Engineer: What surface does this minibinder cover on the gammaproteobacterial protein Mll0646?

The target: MRIRNLFILLIGVVSMNVHAQTQALSKDEAIIRSNIQSFSAMADQGAFEYLGRLFAPQVTVDYTSLFGGEAAPVDRTDLMKQWAAFLPGFDATYHDLSNLRVDVNRNSASASADITASHWLGDDGFWAVSGNYEFTLQKSGDNWVITSVKLNSQSESGSRDILGEAPKNAEQNLSTEQSELVKL

The starting binder: MKKRKLTEKEKEWRKEGAEEFVKIAEKALEKYKKNGEKISSSDRFGLEMMLLIASNFEGNERAKELLEEYFN

This is the structural model for those sequences.
Amino acid sequence: MRIRNLFILLIGVVSMNVHAQTQALSKDEAIIRSNIQSFSAMADQGAFEYLGRLFAPQVTVDYTSLFGGEAAPVDRTDLMKQWAAFLPGFDATYHDLSNLRVDVNRNSASASADITASHWLGDDGFWAVSGNYEFTLQKSGDNWVITSVKLNSQSESGSRDILGEAPKNAEQNLSTEQSELVKL
Amino acid sequence: MKKRKLTEKEKEWRKEGAEEFVKIAEKALEKYKKNGEKISSSDRFGLEMMLLIASNFEGNERAKELLEEYFN
Repeated sequence: MRIRNLFILLIGVVSMNVHAQTQALSKDEAIIRSNIQSFSAMADQGAFEYLGRLFAPQVTVDYTSLFGGEAAPVDRTDLMKQWAAFLPGFDATYHDLSNLRVDVNRNSASASADITASHWLGDDGFWAVSGNYEFTLQKSGDNWVITSVKLNSQSESGSRDILGEAPKNAEQNLSTEQSELVKL
Repeated sequence: MKKRKLTEKEKEWRKEGAEEFVKIAEKALEKYKKNGEKISSSDRFGLEMMLLIASNFEGNERAKELLEEYFN
């Protein structure tokens, strides 16, 4: 009986080490979640030099569900050039990520989130796309970098003509006036 | 309230990205034209959007010409 208690003490020490190892898994997920949450904020703030650091040097991009074309590997700098051409031209953008799920398998990971990307231009220009983002990631030293991003577009609101014509939707004008009424 | 101001590098990237959009769109539109094919509905939106960004945000003259030729 006393010999069993000694083995239990040794097992207890091993159990402490095993417990510490299982908590290391949450560190990898925390870094990935932080990087993906930073993606939306950096895009909307136009912080493209910082946003680029979230990606591998080459990243596979698939926005074909919205923009057509083909999924392609691009240099992360070229991706930043494309987003810098697109996002800052609007008066505001908002990438609303929700339901972020992360699955880590050793040095590889996948993630998904629901997305609504909203765009405003002028007094009455509005366009939003809702759907799902899918990411793959790879461990790189003590960090995680995005190796692919895919948009699965599912629905839209406002007008695709935001850049060509002012929206004709009277509800956009009413929304602006309701904001001024809230001031009162 | 205000968006973050772009760095000088990020301003350069904005212009370069618009030029890349024009190159992508022109190549795809010429392929459709050479093949005698109608532009697919998904490609139409993406290609037209790239050209509108380059034209209206960056004042790219080639984008304006392509919009008039293919999306008028």

Analyst: A mostly helical surface, where nonpolar patches lie among charged side chains and exposed backbone. Every structure and outcome here is computed, not measured in an assay.

Engineer: In the binder's first helix, W13 rests against target F48, E49, T77, M80 and K81. Where does W13->K stand in predicted binding?

Analyst: Far behind the start, with no reliable pose. A flexible, charged lysine probably cannot replace the broad ring covering that patch.

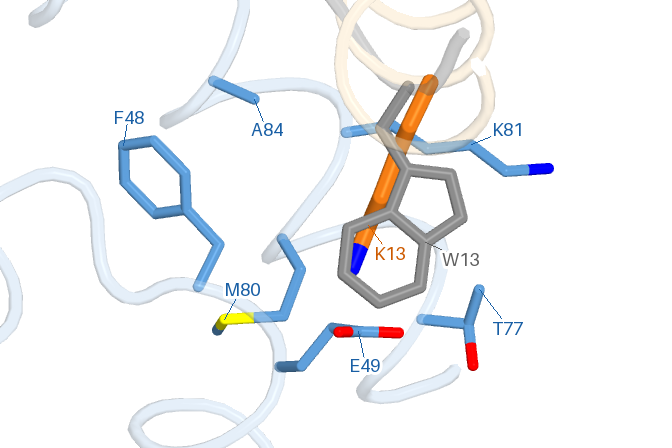
W13->K on the earlier pose, old side chain gray and new orange, with target residues including F48 and M80 in blue. Dashes in these pictures mark polar contacts in a single prediction; the text follows the consensus of the predictions, so the two can differ.

Engineer: Binder loop residue F57 touches target G89 and F90. True or false: F57->Y boosts predicted affinity.

Analyst: False; it goes down. Tyrosine hydrogen-bonds to the backbone of target A85 instead, apparently a poor trade for the packing.

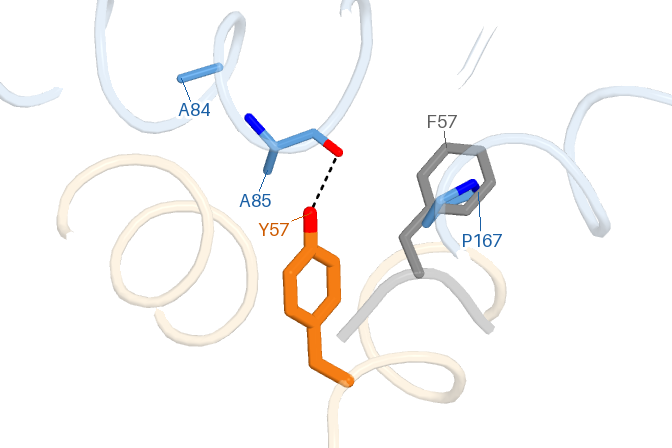
F57->Y on the new pose, near target A84, A85 and P167.

Engineer: Is F57->P, replacing that same ring, predicted to weaken binding?

Analyst: Yes, greatly, and no convincing pose emerges. Proline removes the aromatic surface and may distort the loop.

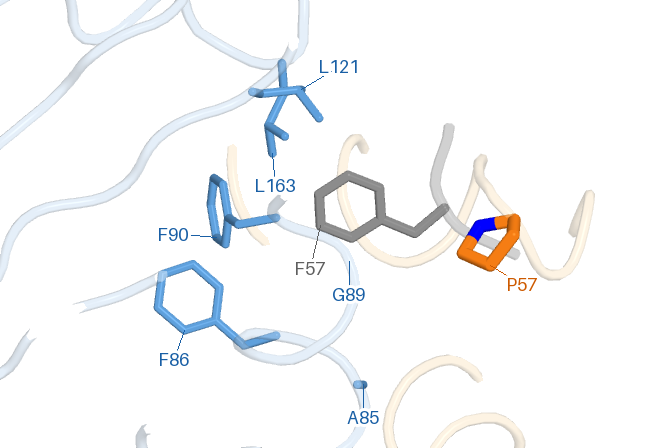
F57->P on the earlier pose, near target F86, G89 and F90.

Engineer: Where does F57->L stand, keeping that position nonpolar?

Analyst: Behind the start in predicted binding. Leucine touches target P167 instead of G89 and F90, suggesting that hydrophobicity alone is not enough.

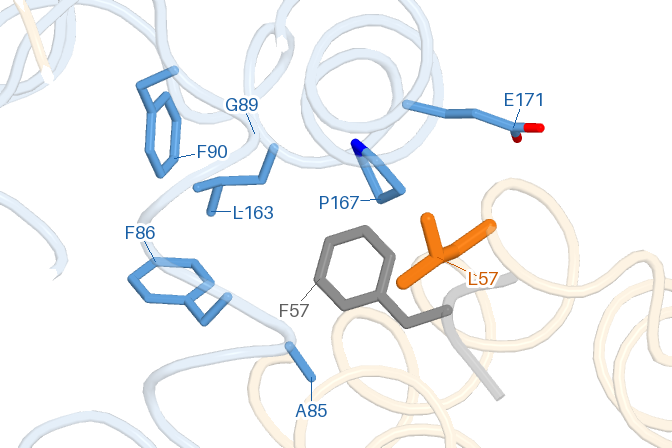
F57->L near target G89, F90 and P167.

Engineer: Would a different ring there, F57->H, boost predicted affinity?

Analyst: No, it drops. Histidine also settles against target P167. Phenylalanine's combination of shape and nonpolar surface seems to fit better, so it stays.

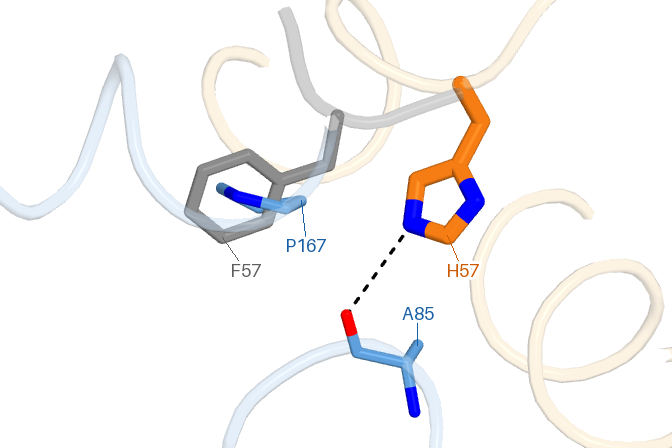
F57->H on the new pose, near target A85 and P167.

Engineer: In the binder's N-terminal loop, R4 touches target A47 and hydrogen-bonds to the G46 backbone. True or false: R4->P weakens binding.

Analyst: False; predicted binding barely shifts, and the mutation is not kept. Proline lies against target Q45. Arginine's contacts seem replaceable.

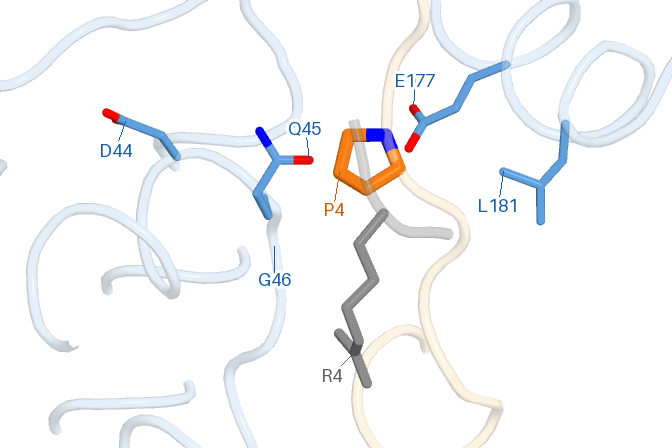
R4->P on the new pose, near target Q45 and G46.

Engineer: In the binder's first helix, E10 packs against target F48 and E49 and hydrogen-bonds to their backbone, while R14 touches target A84 and A85. Where does E10->K with R14->K stand?

Analyst: Far behind in the prediction, without a dependable pose. Lysine cannot accept hydrogen bonds as glutamate does, which may matter, but either mutation could be responsible.

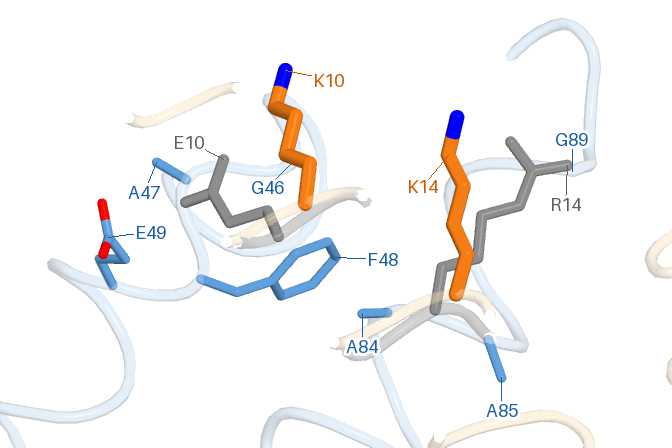
E10->K and R14->K on the earlier pose, near target F48, E49, A84 and A85.

Engineer: Binder E10 and W13 both touch target F48 and E49. True or false: E10->D with W13->L boosts affinity.

Analyst: False; predicted affinity falls sharply, and the binder's placement is uncertain. Both side chains shrink and may no longer reach their partners.

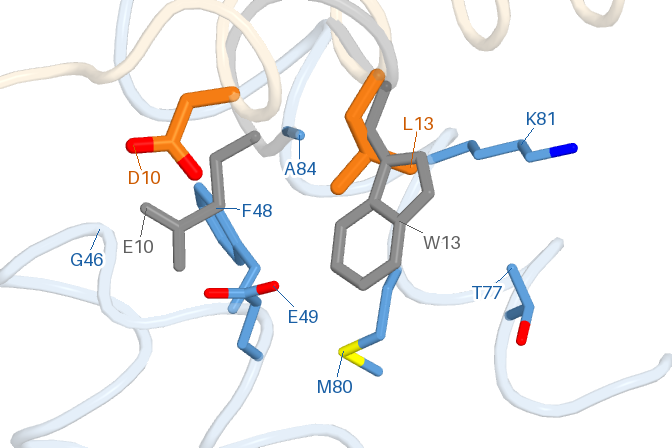
E10->D and W13->L on the earlier pose, near target F48, E49 and M80.

Engineer: Does W13->L alone, on that same patch, weaken predicted binding?

Analyst: Yes, severely, again with no trustworthy pose. Neither lysine nor leucine substitutes, so the patch probably needs tryptophan's large, flat ring.

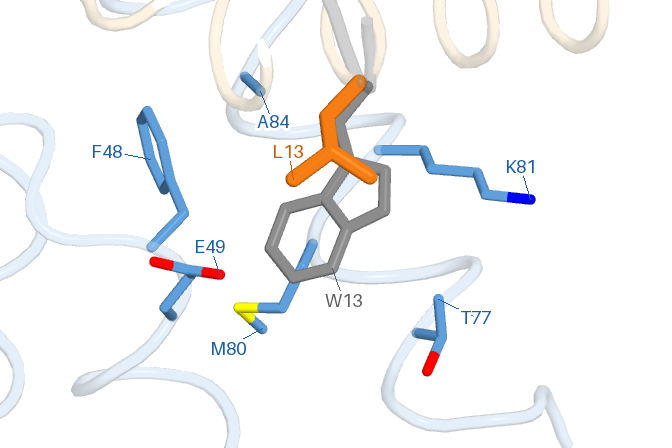
W13->L on the earlier pose, near target F48, M80 and K81.

Engineer: I24, in the binder's first helix, only grazes target Q82. Where does I24->V stand?

Analyst: Ahead in predicted binding, making it the best design so far. Valine has no lasting target contact, and binder K3 loses contacts with target L87 and A92. The contacts do not explain the gain.

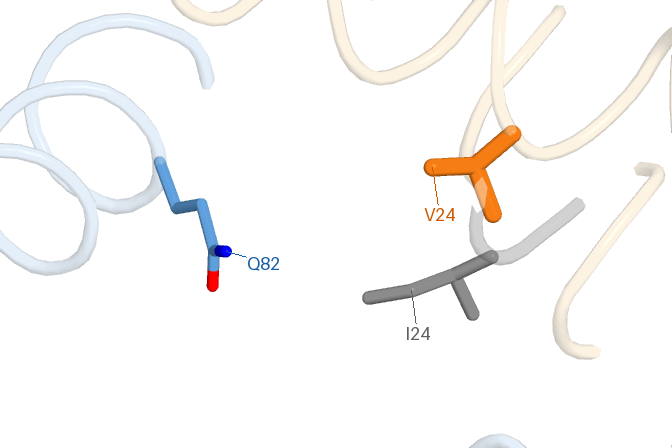
I24->V near target Q82.

Engineer: On the same helix, K11 brushes target E177 and L181. Would adding K11->E boost affinity?

Analyst: No, predicted affinity declines. Glutamate skims target L174, the binder shifts, and its N56 loses a hydrogen bond to the target's L163 backbone. Repulsion from target E177 might contribute.

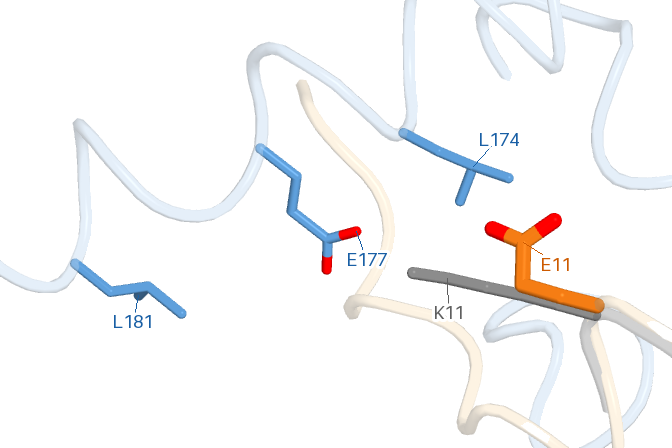
K11->E near target L174, E177 and L181.

Engineer: Binder E20, also on that helix, has no consistent target contact. True or false: E20->I weakens binding.

Analyst: False; predicted binding strengthens, and this becomes the best design so far. Isoleucine packs against target D78, K81 and Q82, probably covering their carbon segments while removing a negative charge near D78. The pose shifts, and binder R14 and S42 gain hydrogen bonds to the target backbone at A84 and G68.

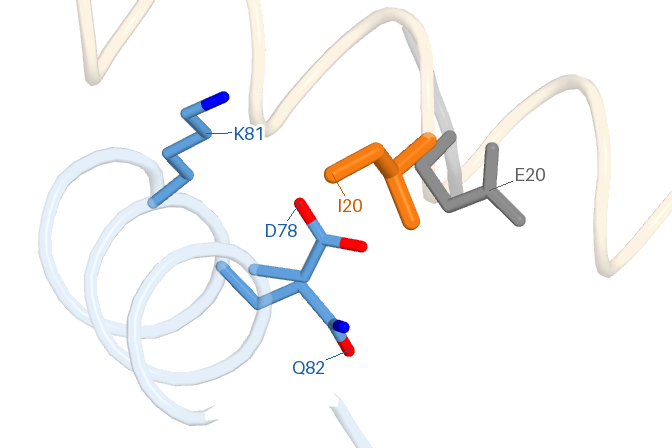
E20->I near target D78, K81 and Q82.

Engineer: Binder K3 now touches target D91 and bonds to the P88 and F90 backbone, while binder R4 bonds to the target backbone at Q45 and G46. Where does K3->R with R4->Y stand?

Analyst: Ahead in predicted binding, so both are carried forward. Tyrosine nestles against target Q45, G46, P88 and N173 and hydrogen-bonds to the F90 backbone. The main chain of both new residues pairs with that of target N173, and tyrosine's also with S175. This probably anchors the loop, though neither mutation can take sole credit.

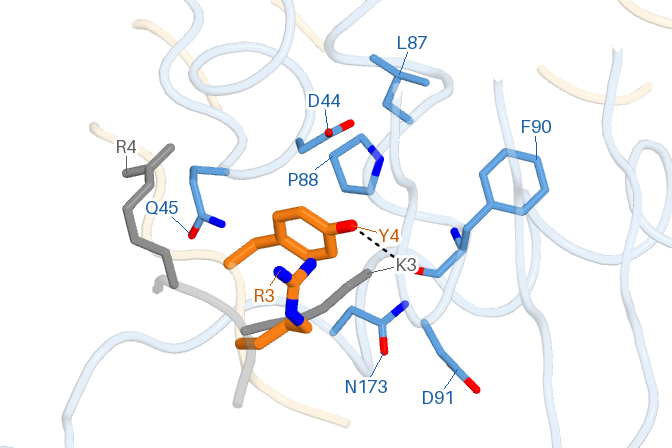
K3->R and R4->Y near target Q45, P88, F90 and N173.

Engineer: In the binder's second helix, D43 hydrogen-bonds to the backbone of target G69, and F45 touches target F67, R160 and L163. True or false: D43->V with F45->I boosts affinity.

Analyst: False; predicted affinity decreases. Valine touches target G68 but loses the hydrogen bond, and isoleucine retains only target R160. Either the missing polar group or the lost aromatic surface could explain it.

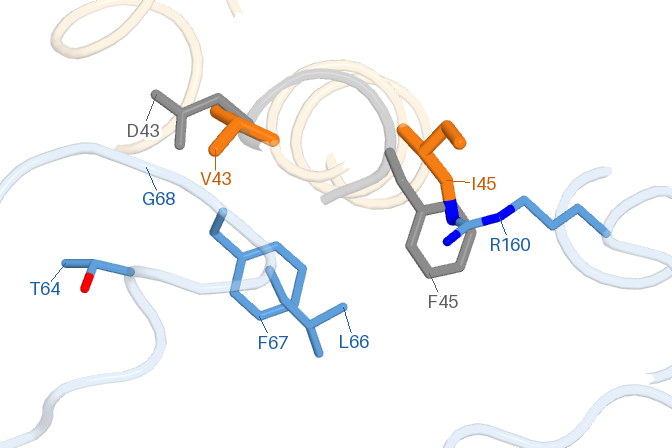
D43->V and F45->I on the new pose, near target F67, G68 and R160.

Engineer: Binder I20 sits against target D78, K81 and Q82. Does I20->L weaken binding?

Analyst: No, predicted binding stays about level, and isoleucine remains. Leucine still reaches target D78 and Q82, so either branched nonpolar side chain seems to serve.

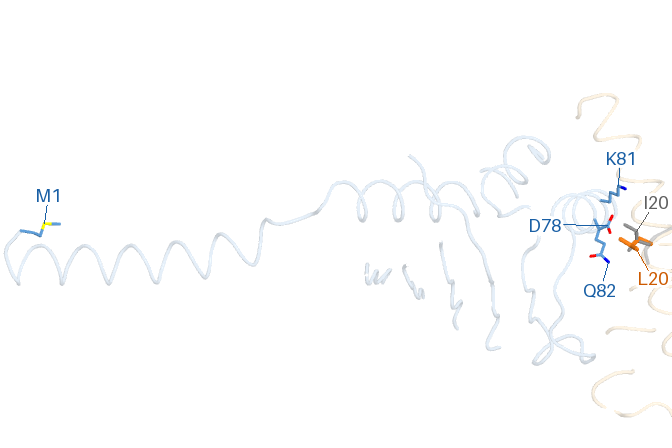
I20->L near target D78, K81 and Q82.

Engineer: Binder Y4 lies among target Q45, G46, P88 and N173, while L47 in the binder's second helix makes no regular contact. Where does Y4->R with L47->I stand?

Analyst: Far behind the best design so far in predicted binding. Arginine keeps only target Q45, isoleucine gains no steady partner, and the pose shifts. Losing the loop's backbone pairing is a plausible cause, but this mutant does not separate the two mutations.

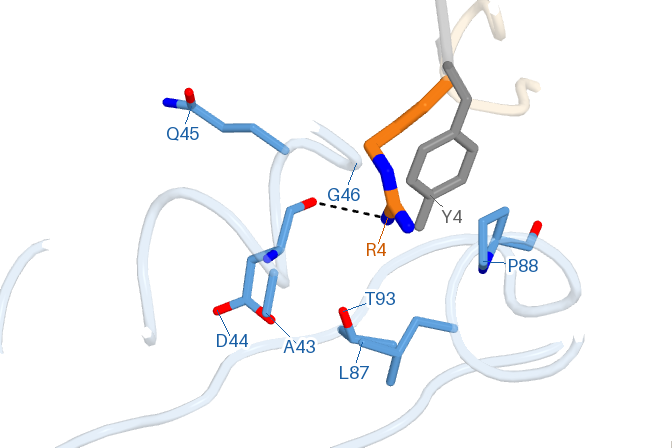
Y4->R near target Q45, G46 and P88.

Engineer: E16, in the binder's first helix, forms a salt bridge with target K81, and binder F57 now touches target A85. Would E16->W with F57->W boost affinity?

Analyst: No, predicted affinity drops steeply. Binder W16 touches K81 without the salt bridge. W57 spreads over target F86, G89, F90, A166 and P167, yet binder R3 and Y4 lose their pairing with target N173. The added packing apparently cannot offset those losses, and either mutation may be to blame.

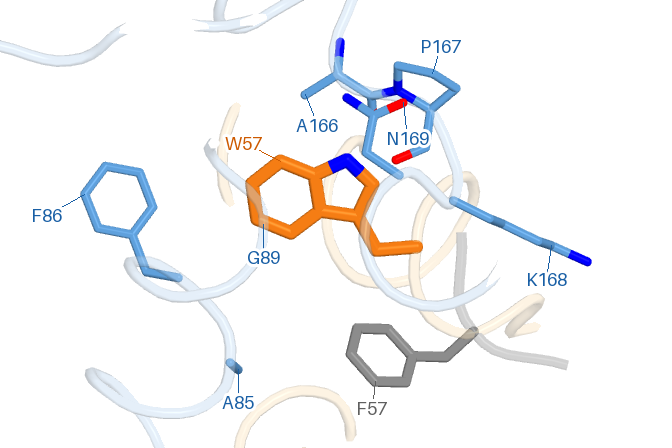
F57->W on the new pose, near target F86, G89 and P167.

Engineer: F21, in the binder's first helix, leans on target Q82 and A85. True or false: F21->M weakens binding.

Analyst: True, it is predicted to be weaker. Methionine keeps only Q82, the pose moves, and the binder's loop loses its pairing with target N173. The rigid ring may help hold the binder in position.

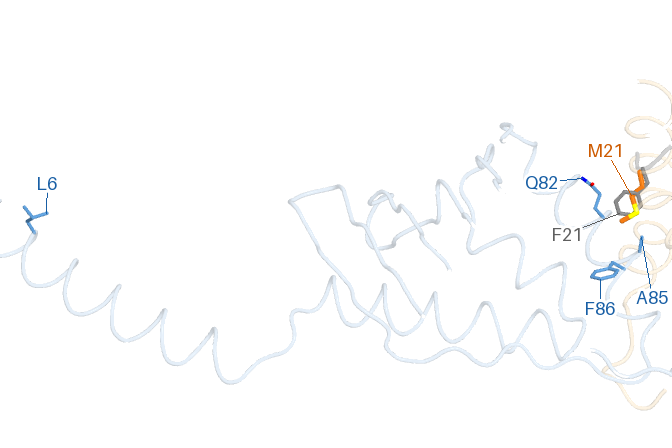
F21->M near target Q82, A85 and F86.

Engineer: Which design is best overall?

Analyst: The one carrying I24->V, E20->I, K3->R and R4->Y. It has a confidently modelled interface and is predicted to bind far better than the start.

Its sequence: MKRYKLTEKEKEWRKEGAEIFVKVAEKALEKYKKNGEKISSSDRFGLEMMLLIASNFEGNERAKELLEEYFN

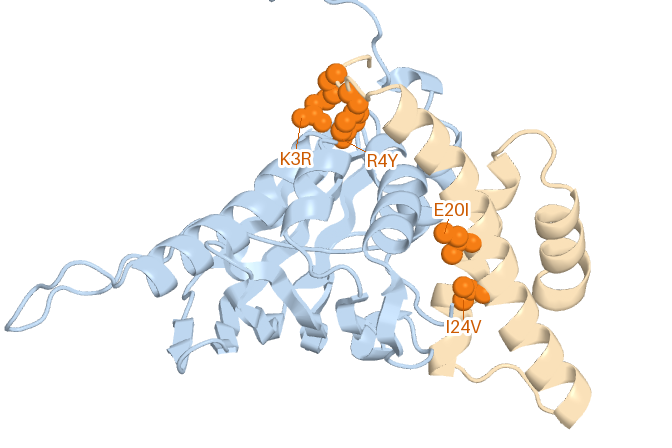
The final complex, with the target pale blue, the binder pale orange and the changed side chains as orange spheres.

Engineer: What does this target want from a binder?

Analyst: The predictions favor aromatic packing: tryptophan at binder position 13 against target F48 and M80, and phenylalanine at binder 21 and 57. They also favor isoleucine or leucine at 20 and, for unclear reasons, valine at 24.

Evidence from paired mutations is less direct. It supports binder R3 and Y4 pairing with the target backbone around N173, binder E10 and D43 accepting backbone hydrogen bonds, and keeping binder R14, the E16 salt bridge and the F45 ring.

The predictions argue against shrinking those rings, reversing the charge at binder 11, or adding bulk at the expense of salt bridges and backbone pairing.